The target is an NfeD-like C-terminal domain-containing protein from Acetobacteraceae.

Target sequence: MASHFRRATGYGRQVPLHFAVRQIVPRGVTVTFAPDIDTEAPVDWQGGREWNKVLASSVAQAGDVIDVGRNKVTIRRRIR

Starting antibody Fv, with heavy chain (HC) and light chain (LC) each numbered sequentially: VH: QVQLQESGPGLVKPSETLSLTCTVSGFFDELYQWHWVRQAPGKGLEWLGVINYDGETWYNTPFTSRLTISVDTSKNQFSLKLSSVTAADTAVYYCARSRSLAFPHWGQGTLVTVSS VL: EIVLTQSPDFQSVTPKEKVTITCRASQSVGSGLHWYQQKPDQSPKLLIKHASTLQSGIPSRFSGSGSGTDFTLTINSLEAEDAATYYCQQFQNSQVTFGQGTKLEIK

Modelled complex:
Amino acid sequence: MASHFRRATGYGRQVPLHFAVRQIVPRGVTVTFAPDIDTEAPVDWQGGREWNKVLASSVAQAGDVIDVGRNKVTIRRRIR
Amino acid sequence: QVQLQESGPGLVKPSETLSLTCTVSGFFDELYQWHWVRQAPGKGLEWLGVINYDGETWYNTPFTSRLTISVDTSKNQFSLKLSSVTAADTAVYYCARSRSLAFPHWGQGTLVTVSS
Amino acid sequence: EIVLTQSPDFQSVTPKEKVTITCRASQSVGSGLHWYQQKPDQSPKLLIKHASTLQSGIPSRFSGSGSGTDFTLTINSLEAEDAATYYCQQFQNSQVTFGQGTKLEIK
């Protein structure tokens, strides 16, 4: 299941997490949020890198991590 | 705006399955999570579980063997089934929508009595 | 499981006085602690989210404070309409818990 991650373009400042995710993640990739994710948490994001790396940096601001699957990305709380 | 309404039988016999439906009017948004919470007469609030738009569920630990939450997005509904009920399951049952990890929207609640 | 313990369980209070209700979490919830008011035969009503953010339409006499494990709801000049039961709530690890409730009555 190796895949090439397209470059994300655009940016956002202090936007809701769910909005940033939809801008970063390519169409055709399913997004799933764990139930304890604050999808309204404000985040910053900047394109210019592979979308998975941009997404990981963005959700980390809210204390979250990503799990990237074949055509799916799951956002969940970081386990300590 | 968003309104939630519980419906279902108000009386259930012991050992049978309690079944409720929450109908959501207005926008049934895939970004929100949909919960069931109950309150026994004179007691506090007890969270039962949550379902997301994709049908994934998370249950309060004591209920994992008896509780099923489901969603029907074509009808803007989500449902609760609680099997093997006893008198201890007598409560007002609320449906609620979470946002930013809090509950700004609740149904009005429906009393379910478990009695022979 | 994160247990939320409120104090006191019950309080009889005089109008216009300051009322303080506490909620203690068994482990840190950061600022993720929310407060509700419930009057008899009504659904709970969100007052404060994330420890201190007052919800639209809630009177400014209500405030919240705290972080980590110790949280306080304050009513800074009690009105008769504030007689109700108050609950704290958290949502971590895909589990929601509520405090046991604090009932306020008017003297």
């Amino acid at each position: 299941m190796a895949s090439h991650f397209r470059r994300a373009t655009g940016y956002g400042r202090q936007v809701p997490l769910h909005f940033a995710v939809r801008q970063i993640v390519p169409r055709g990739v399913t997004v799933t949020f764990a139930p304890d994710i604050d999808t309204e948490a404000p985040v910053d994001w900047q394109g210019g890198r592979e979308w998975n790396k941009v997404l990981a940096s963005s959700v980390a601001q809210a204390g979250d991590v990503i799990d990237v699957g074949r055509n799916k990305v799951t956002i969940r709380r970081r386990i300590r | 705006q968003v309104q939630l309404q519980e419906s279902g039988p108000g009386l259930v016999k012991p050992s049978e399955t309690l079944s409720l439906t929450c109908t959501v009017s207005g926008f049934f948004d895939e970004l929100y999570q949909w919960h069931w919470v109950r309150q026994a007469p004179g007691k506090g609030l007890e969270w039962l579980g949550v379902i997301n738009y994709d049908g994934e569920t998370w249950y309060n630990t004591p209920f994992t063997s008896r509780l099923t939450i489901s969603v029907d997005t074509s009808k803007n509904q989500f449902s609760l089934k609680l099997s093997s009920v006893t008198a201890a399951d007598t409560a007002v049952y609320y449906c609620a929508r979470s946002r930013s990890l809090a509950f700004p929207h609740w149904g009005q609640g429906t009393l379910v009595t478990v009695s022979s | 499981e994160i247990v939320l313990t409120q104090s006191p369980d019950f309080q009889s209070v005089t109008p216009k006085e300051k009322v303080t209700i506490t909620c203690r979490a068994s482990q840190s919830v950061g600022s993720g602690l929310h407060w509700y008011q419930q009057k008899p035969d009504q659904s709970p009503k969100l007052l404060i989210k994330h420890a201190s953010t007052l919800q639209s339409g809630i009177p400014s006499r209500f405030s919240g404070s705290g972080s980590g494990t110790d949280f306080t709801l304050t009513i800074n000049s009690l009105e008769a309409e504030d007689a109700a039961t108050y609950y704290c709530q958290q949502f971590q690890n895909s589990q929601v818990t509520f405090g046991q409730g604090t009932k306020l009555e008017i003297k």

Every structure and binding effect described here is predicted by computation rather than measured.

## Step 1: Two positions in CDR-H3

The starting design, our first template, receives HC R99K/L101G. HC Arg99 forms a salt bridge with target Glu40, and HC Leu101 lies against target Asp36, Ile37 and Asp38.

With these substitutions, the binder is predicted to bind far less avidly. No reliable complex emerges, and the pair is dropped. Glycine removes a packing side chain and lysine alters the charged group, but this step cannot separate their effects.

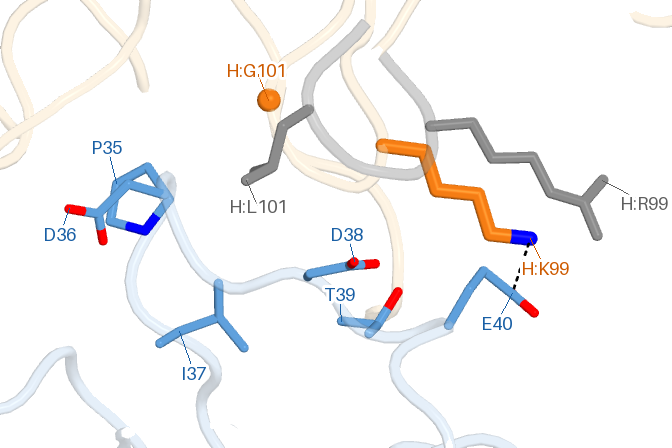
HC R99K/L101G beside target Pro35 to Glu40, with old side chains gray, new ones orange and target residues blue. Only one of the repeated predictions is pictured each time, with dashes for its possible hydrogen bonds; the text follows the consensus of the predictions, so the two can differ.

## Step 2: Histidine at HC 100

HC S100H replaces a CDR-H3 serine that hydrogen-bonds to target Asp38.

The complex is expected to form far less readily, so serine stays. The variant's placement is uncertain, but an imidazole ring may be a poor fit where a small hydroxyl meets the carboxylate.

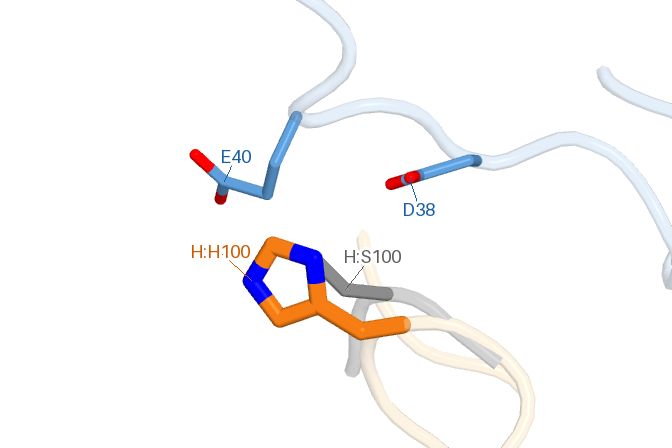
HC S100H with target Asp38 and Glu40.

## Step 3: Related side chains

HC E56D/S100T shortens the CDR-H2 glutamate that pairs with target Lys72 and adds a methyl group to the serine bonded to target Asp38.

These changes make predicted binding worse and leave the binding geometry unresolved. Charge and hydroxyl both survive, so reach or shape may matter at either site. The template stands.

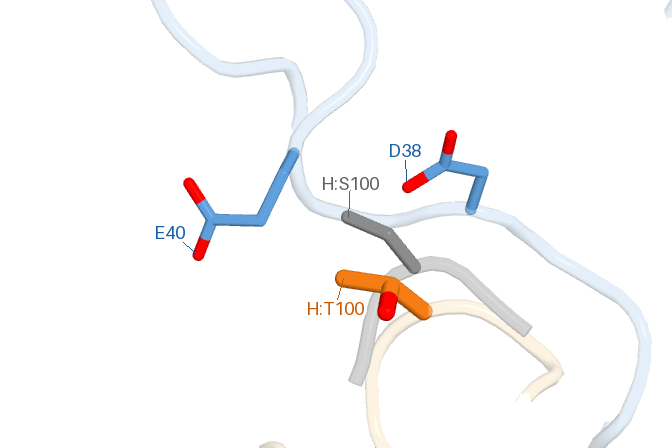
HC S100T with target Asp38 and Glu40.

## Step 4: Neighbors in CDR-L3

LC N93Q/S94G changes two residues that hydrogen-bond through their backbones to target Asp36.

This form grips the target more tightly in the prediction and becomes the template. LC Gln93 has no steady partner, and LC Gly94 only grazes target Asp36. Elsewhere, HC Glu30 gains packing against target Phe33, while HC Asn52 bonds to that residue's backbone and meets target Pro35. HC Glu56 loses its salt bridge to target Lys72. The benefit may therefore be indirect, with the altered loop letting the target settle against the heavy chain.

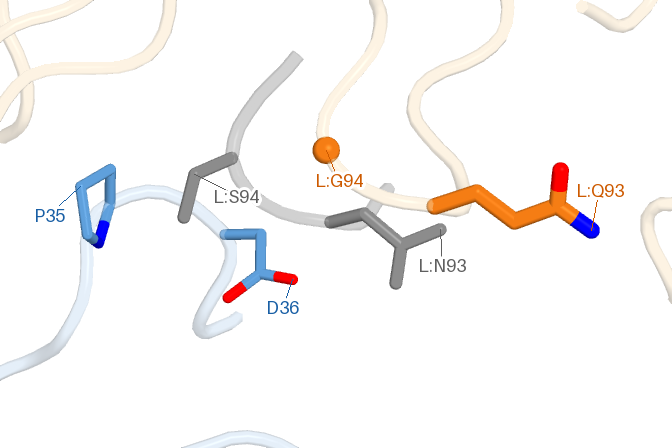
LC N93Q/S94G with target Pro35 and Asp36.

## Step 5: HC 52 and 99

HC N52Y/R99V replaces the asparagine touching target Phe33 and Pro35, along with an arginine that now hydrogen-bonds to target His18 and Thr39 and pairs with Glu40.

After these substitutions, the binder is expected to bind much more loosely. The model offers no dependable complex, and neither change is kept. Lost polar interactions at either position could be responsible.

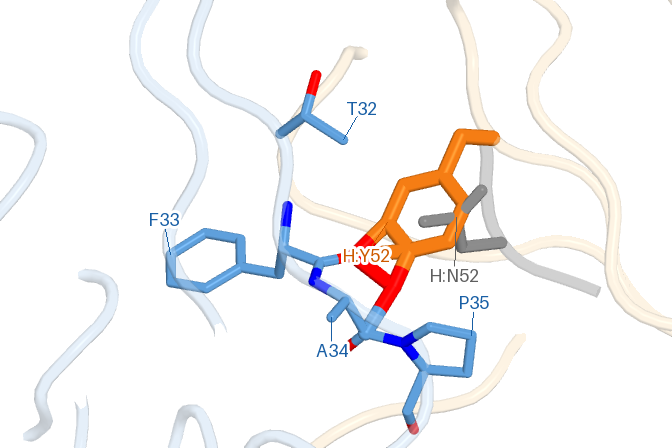
HC N52Y beside target Thr32 to Pro35.

## Step 6: Tyrosine at HC 101

HC L101Y puts an aromatic ring in place of the leucine resting on target Asp36 and Asp38.

The substitution weakens the computed interaction and is discarded. Yet the tyrosine contacts target Asp36, Ile37 and Asp38 and hydrogen-bonds to both aspartates' backbones, while HC Glu30 gains a salt bridge to target Arg22. These contacts do not explain the loss: a busier interface need not be a better one.

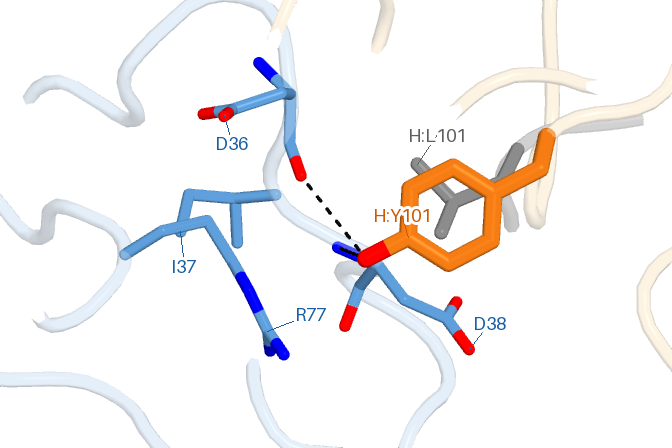
HC L101Y with target Asp36, Ile37, Asp38 and Arg77.

## Step 7: Phenylalanine at HC 58

HC W58F reduces the size of a CDR-H2 aromatic residue that sits against target Pro35.

With phenylalanine, the binder is predicted to bind far more avidly, and this variant becomes the template. HC Phe58 touches both target Pro35 and Asp36. Aromatic faces pair well with proline rings, and the single ring probably fits this loop more easily than the broader indole.

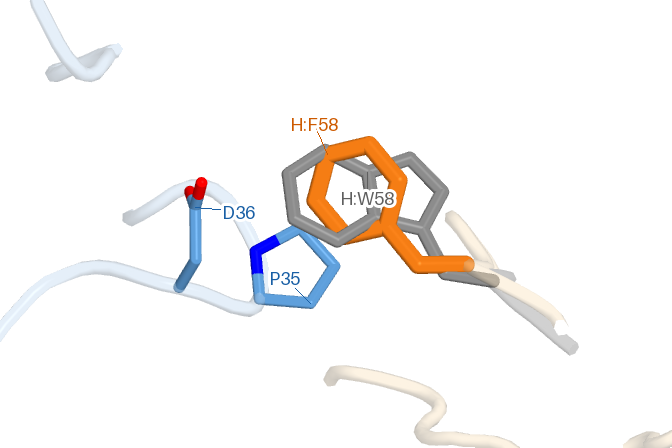
HC W58F with target Pro35 and Asp36.

## Step 8: Polar groups at HC 50 and 101

HC V50K/L101N replaces the CDR-H2 valine touching target Pro35 and the leucine spanning target Asp36 to Asp38.

The complex should form far less readily, according to the prediction, and its structure is uncertain. Both substitutions put polar groups at packing sites, where shedding water may cost more than new bonds repay. The template is retained.

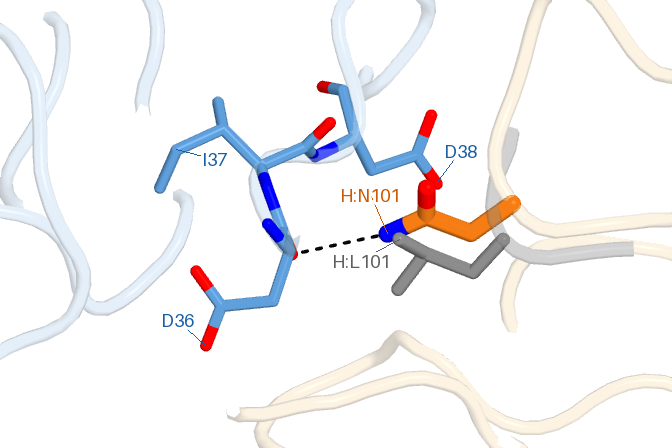
HC L101N with target Asp36, Ile37 and Asp38.

## Step 9: HC 50 and 58

HC V50F/F58K alters two residues that contact target Pro35, the second also reaching target Asp36.

The pair makes modelled binding far worse and is rejected. No trustworthy contacts can be assigned. Phenylalanine may crowd the valine's space, and lysine cannot offer the proline an aromatic face.

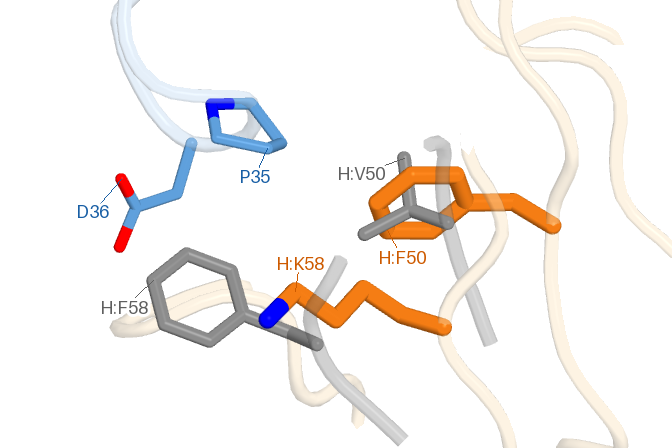
HC V50F/F58K with target Pro35 and Asp36.

## Step 10: HC 50 and 56

HC V50W/E56M again changes two neighbors of target Pro35. In this template, HC Glu56 also forms a salt bridge with target Arg76.

This form is predicted to grip far less tightly, with no clear binding arrangement, and is set aside. The bulk of tryptophan, the loss of the acid, or both could account for the result.

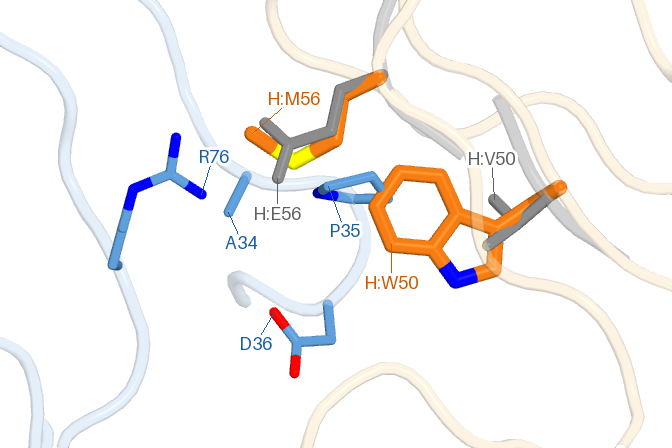
HC V50W/E56M laid onto the template's pose, near target Ala34, Pro35, Asp36 and Arg76.

## Step 11: HC 58 and 101

HC F58Y/L101G adds a hydroxyl to the ring beside target Pro35 and Asp36 and removes the side chain covering target Asp36 to Asp38.

After this change, computed binding is much looser, and the template stays. The binder cannot be placed reliably. Since HC L101G also appears in step 1, lost leucine packing is a reasonable suspect, though it is not isolated.

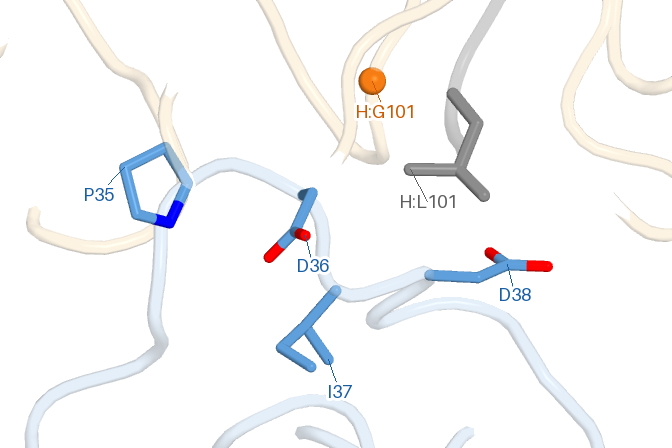
HC L101G beside target Pro35 to Asp38.

## Step 12: Tyrosine at HC 52

HC N52Y now comes alone, replacing the amide that bonds to the backbone of target Phe33 and rests against Pro35.

It greatly weakens the predicted interaction, leaving no well-defined complex, so asparagine remains. Tyrosine is probably too large to reproduce that close backbone bond. This substitution could suffice to explain step 5, which leaves the effect of HC R99V unknown.

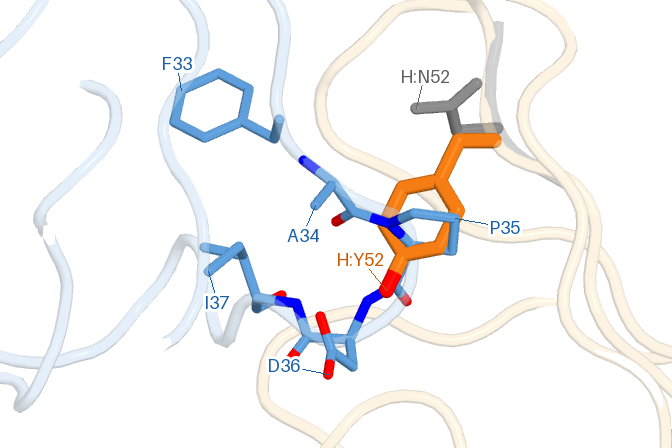
HC N52Y superimposed on the template's pose, beside target Phe33 to Ile37.

## Step 13: A ring on each chain

HC F58H/LC F91K changes two phenylalanines. HC Phe58 touches target Pro35 and Asp36, and LC Phe91, in CDR-L3, touches the same aspartate.

With both replaced, the binder is expected to bind far less avidly, and the pair is dropped. Its contacts are unresolved. Although lysine might seem a natural partner for aspartate, this patch may depend more on nonpolar packing than on charge pairing.

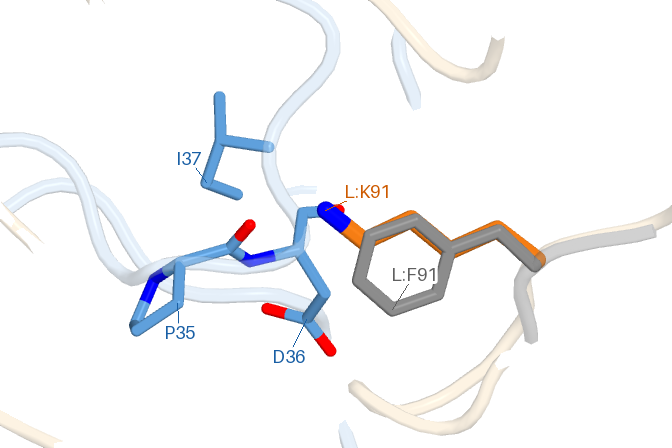
LC F91K laid onto the template's pose, with target Pro35, Asp36 and Ile37.

## Step 14: HC 58 and 99

HC F58Y/R99K combines two substitutions seen earlier. The phenylalanine contacts target Pro35 and Asp36; the arginine bonds through its backbone to target Thr39 and pairs with Glu40.

The complex is predicted to form about as readily as before, and the template is unchanged. HC Tyr58 preserves the ring's contacts. HC Lys99 retains only packing against target Glu40, while HC Ser100 gains a hydrogen bond to target Asp38, perhaps compensating. Tolerance of this pair points further toward HC L101G as the main liability in steps 1 and 11.

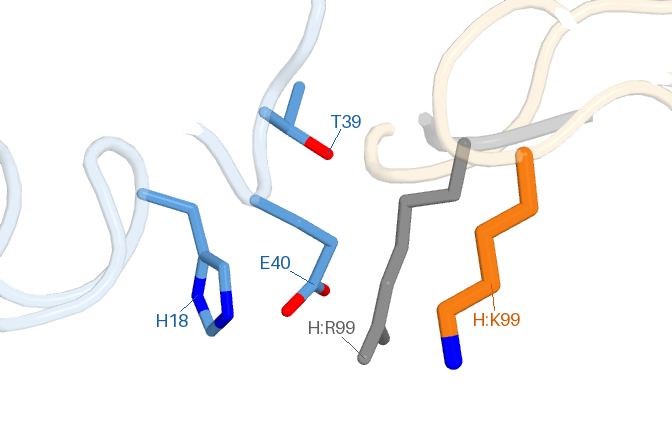
HC R99K with target His18, Thr39 and Glu40.

## Step 15: Two positions in CDR-H1

HC E30V/Q33M replaces a glutamate that only brushes target Val31 and Phe33, and a glutamine lying against target Pro35.

The pair makes predicted binding better and enters the template. HC Val30 rests on target Phe33, and HC Met33 contacts both target Phe33 and Pro35. Nonpolar side chains plausibly suit this hydrophobic patch well enough to outweigh a lost salt bridge between LC Lys49 and target Glu40. Neither substitution can be credited alone.

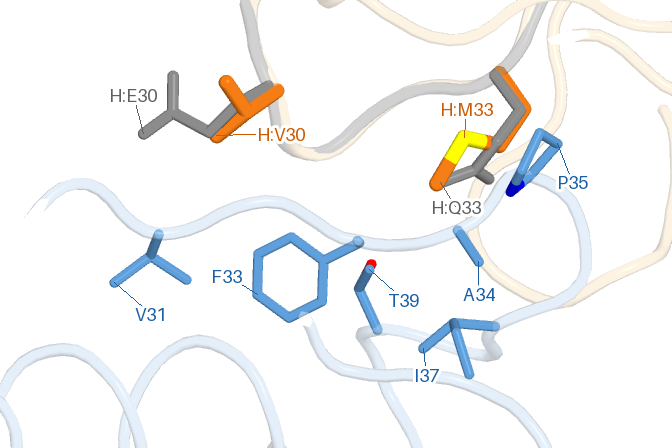
HC E30V/Q33M with target residues including Val31, Phe33 and Pro35.

## Step 16: HC 52 and 56

HC N52F/E56D replaces the asparagine bonded to the backbone of target Phe33 and the glutamate paired with target Arg76. Both also touch target Pro35.

This form grips far less tightly in the prediction and is not kept. No convincing arrangement is found. Phenylalanine cannot supply the amide's hydrogen bond, and aspartate may fall short of the arginine.

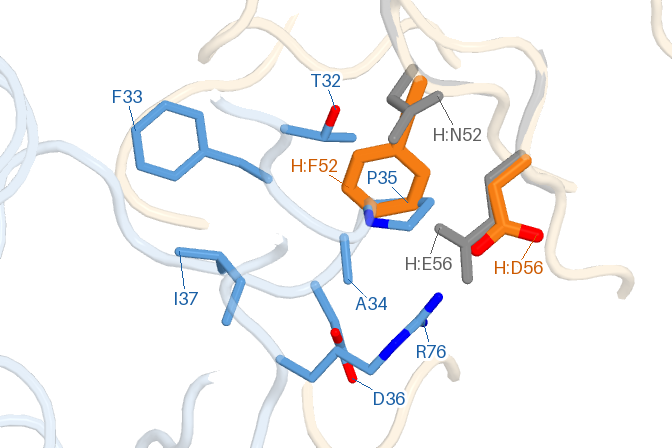
HC N52F/E56D overlaid on the template's pose, with target Thr32 to Ile37 and Arg76.

## The resulting design

The best design is the template from step 15, carrying HC E30V/Q33M/W58F and LC N93Q/S94G. It is predicted to bind far better than the starting antibody, and its interface is modelled with confidence.

Final sequence: VH: QVQLQESGPGLVKPSETLSLTCTVSGFFDVLYMWHWVRQAPGKGLEWLGVINYDGETFYNTPFTSRLTISVDTSKNQFSLKLSSVTAADTAVYYCARSRSLAFPHWGQGTLVTVSS VL: EIVLTQSPDFQSVTPKEKVTITCRASQSVGSGLHWYQQKPDQSPKLLIKHASTLQSGIPSRFSGSGSGTDFTLTINSLEAEDAATYYCQQFQQGQVTFGQGTKLEIK

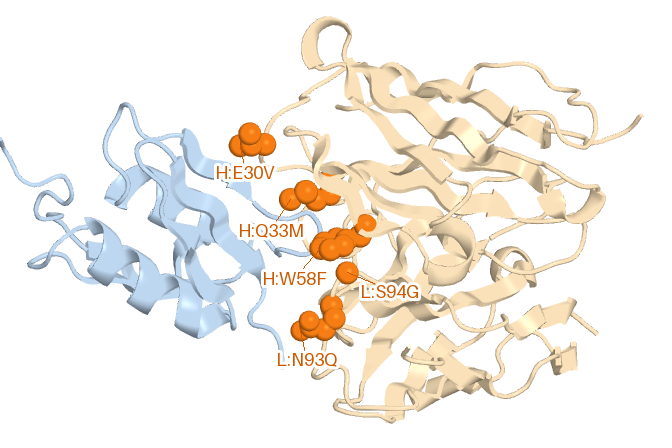
The whole final complex, with the target pale blue, the binder pale orange and side chains that differ from the start as orange spheres.

The predictions favor a closely fitted nonpolar surface around target Phe33, Pro35 and Asp36. Valine at HC 30 and methionine at HC 33 help as a pair, alongside HC Leu31, HC Val50 and LC Phe91. At HC 58, phenylalanine is strongly preferred to tryptophan, and tyrosine appears tolerable. At HC 101, leucine is the favored cover for target Asp36 and Asp38. Glutamine and glycine together are preferred at LC 93 and 94, where the final model bonds them to the backbone of target Arg78 and to target Asp36, respectively.

Around this packing, the predictions favor small polar residues: asparagine at HC 52 for the backbone of target Phe33, and serine at HC 100. HC Asp54, HC Glu56 and HC Arg99 complement the charges of target Lys72, Arg76 and Glu40, though lysine at HC 99 is tolerated alongside HC Tyr58.

The clearest things to avoid are tyrosine at HC 52 or 101 and histidine at HC 100. Combined substitutions also argue, less directly, against bulk or charge at HC 50, shortening or neutralizing HC Glu56, glycine or asparagine at HC 101, and lysine in place of the rings at HC 58 and LC 91.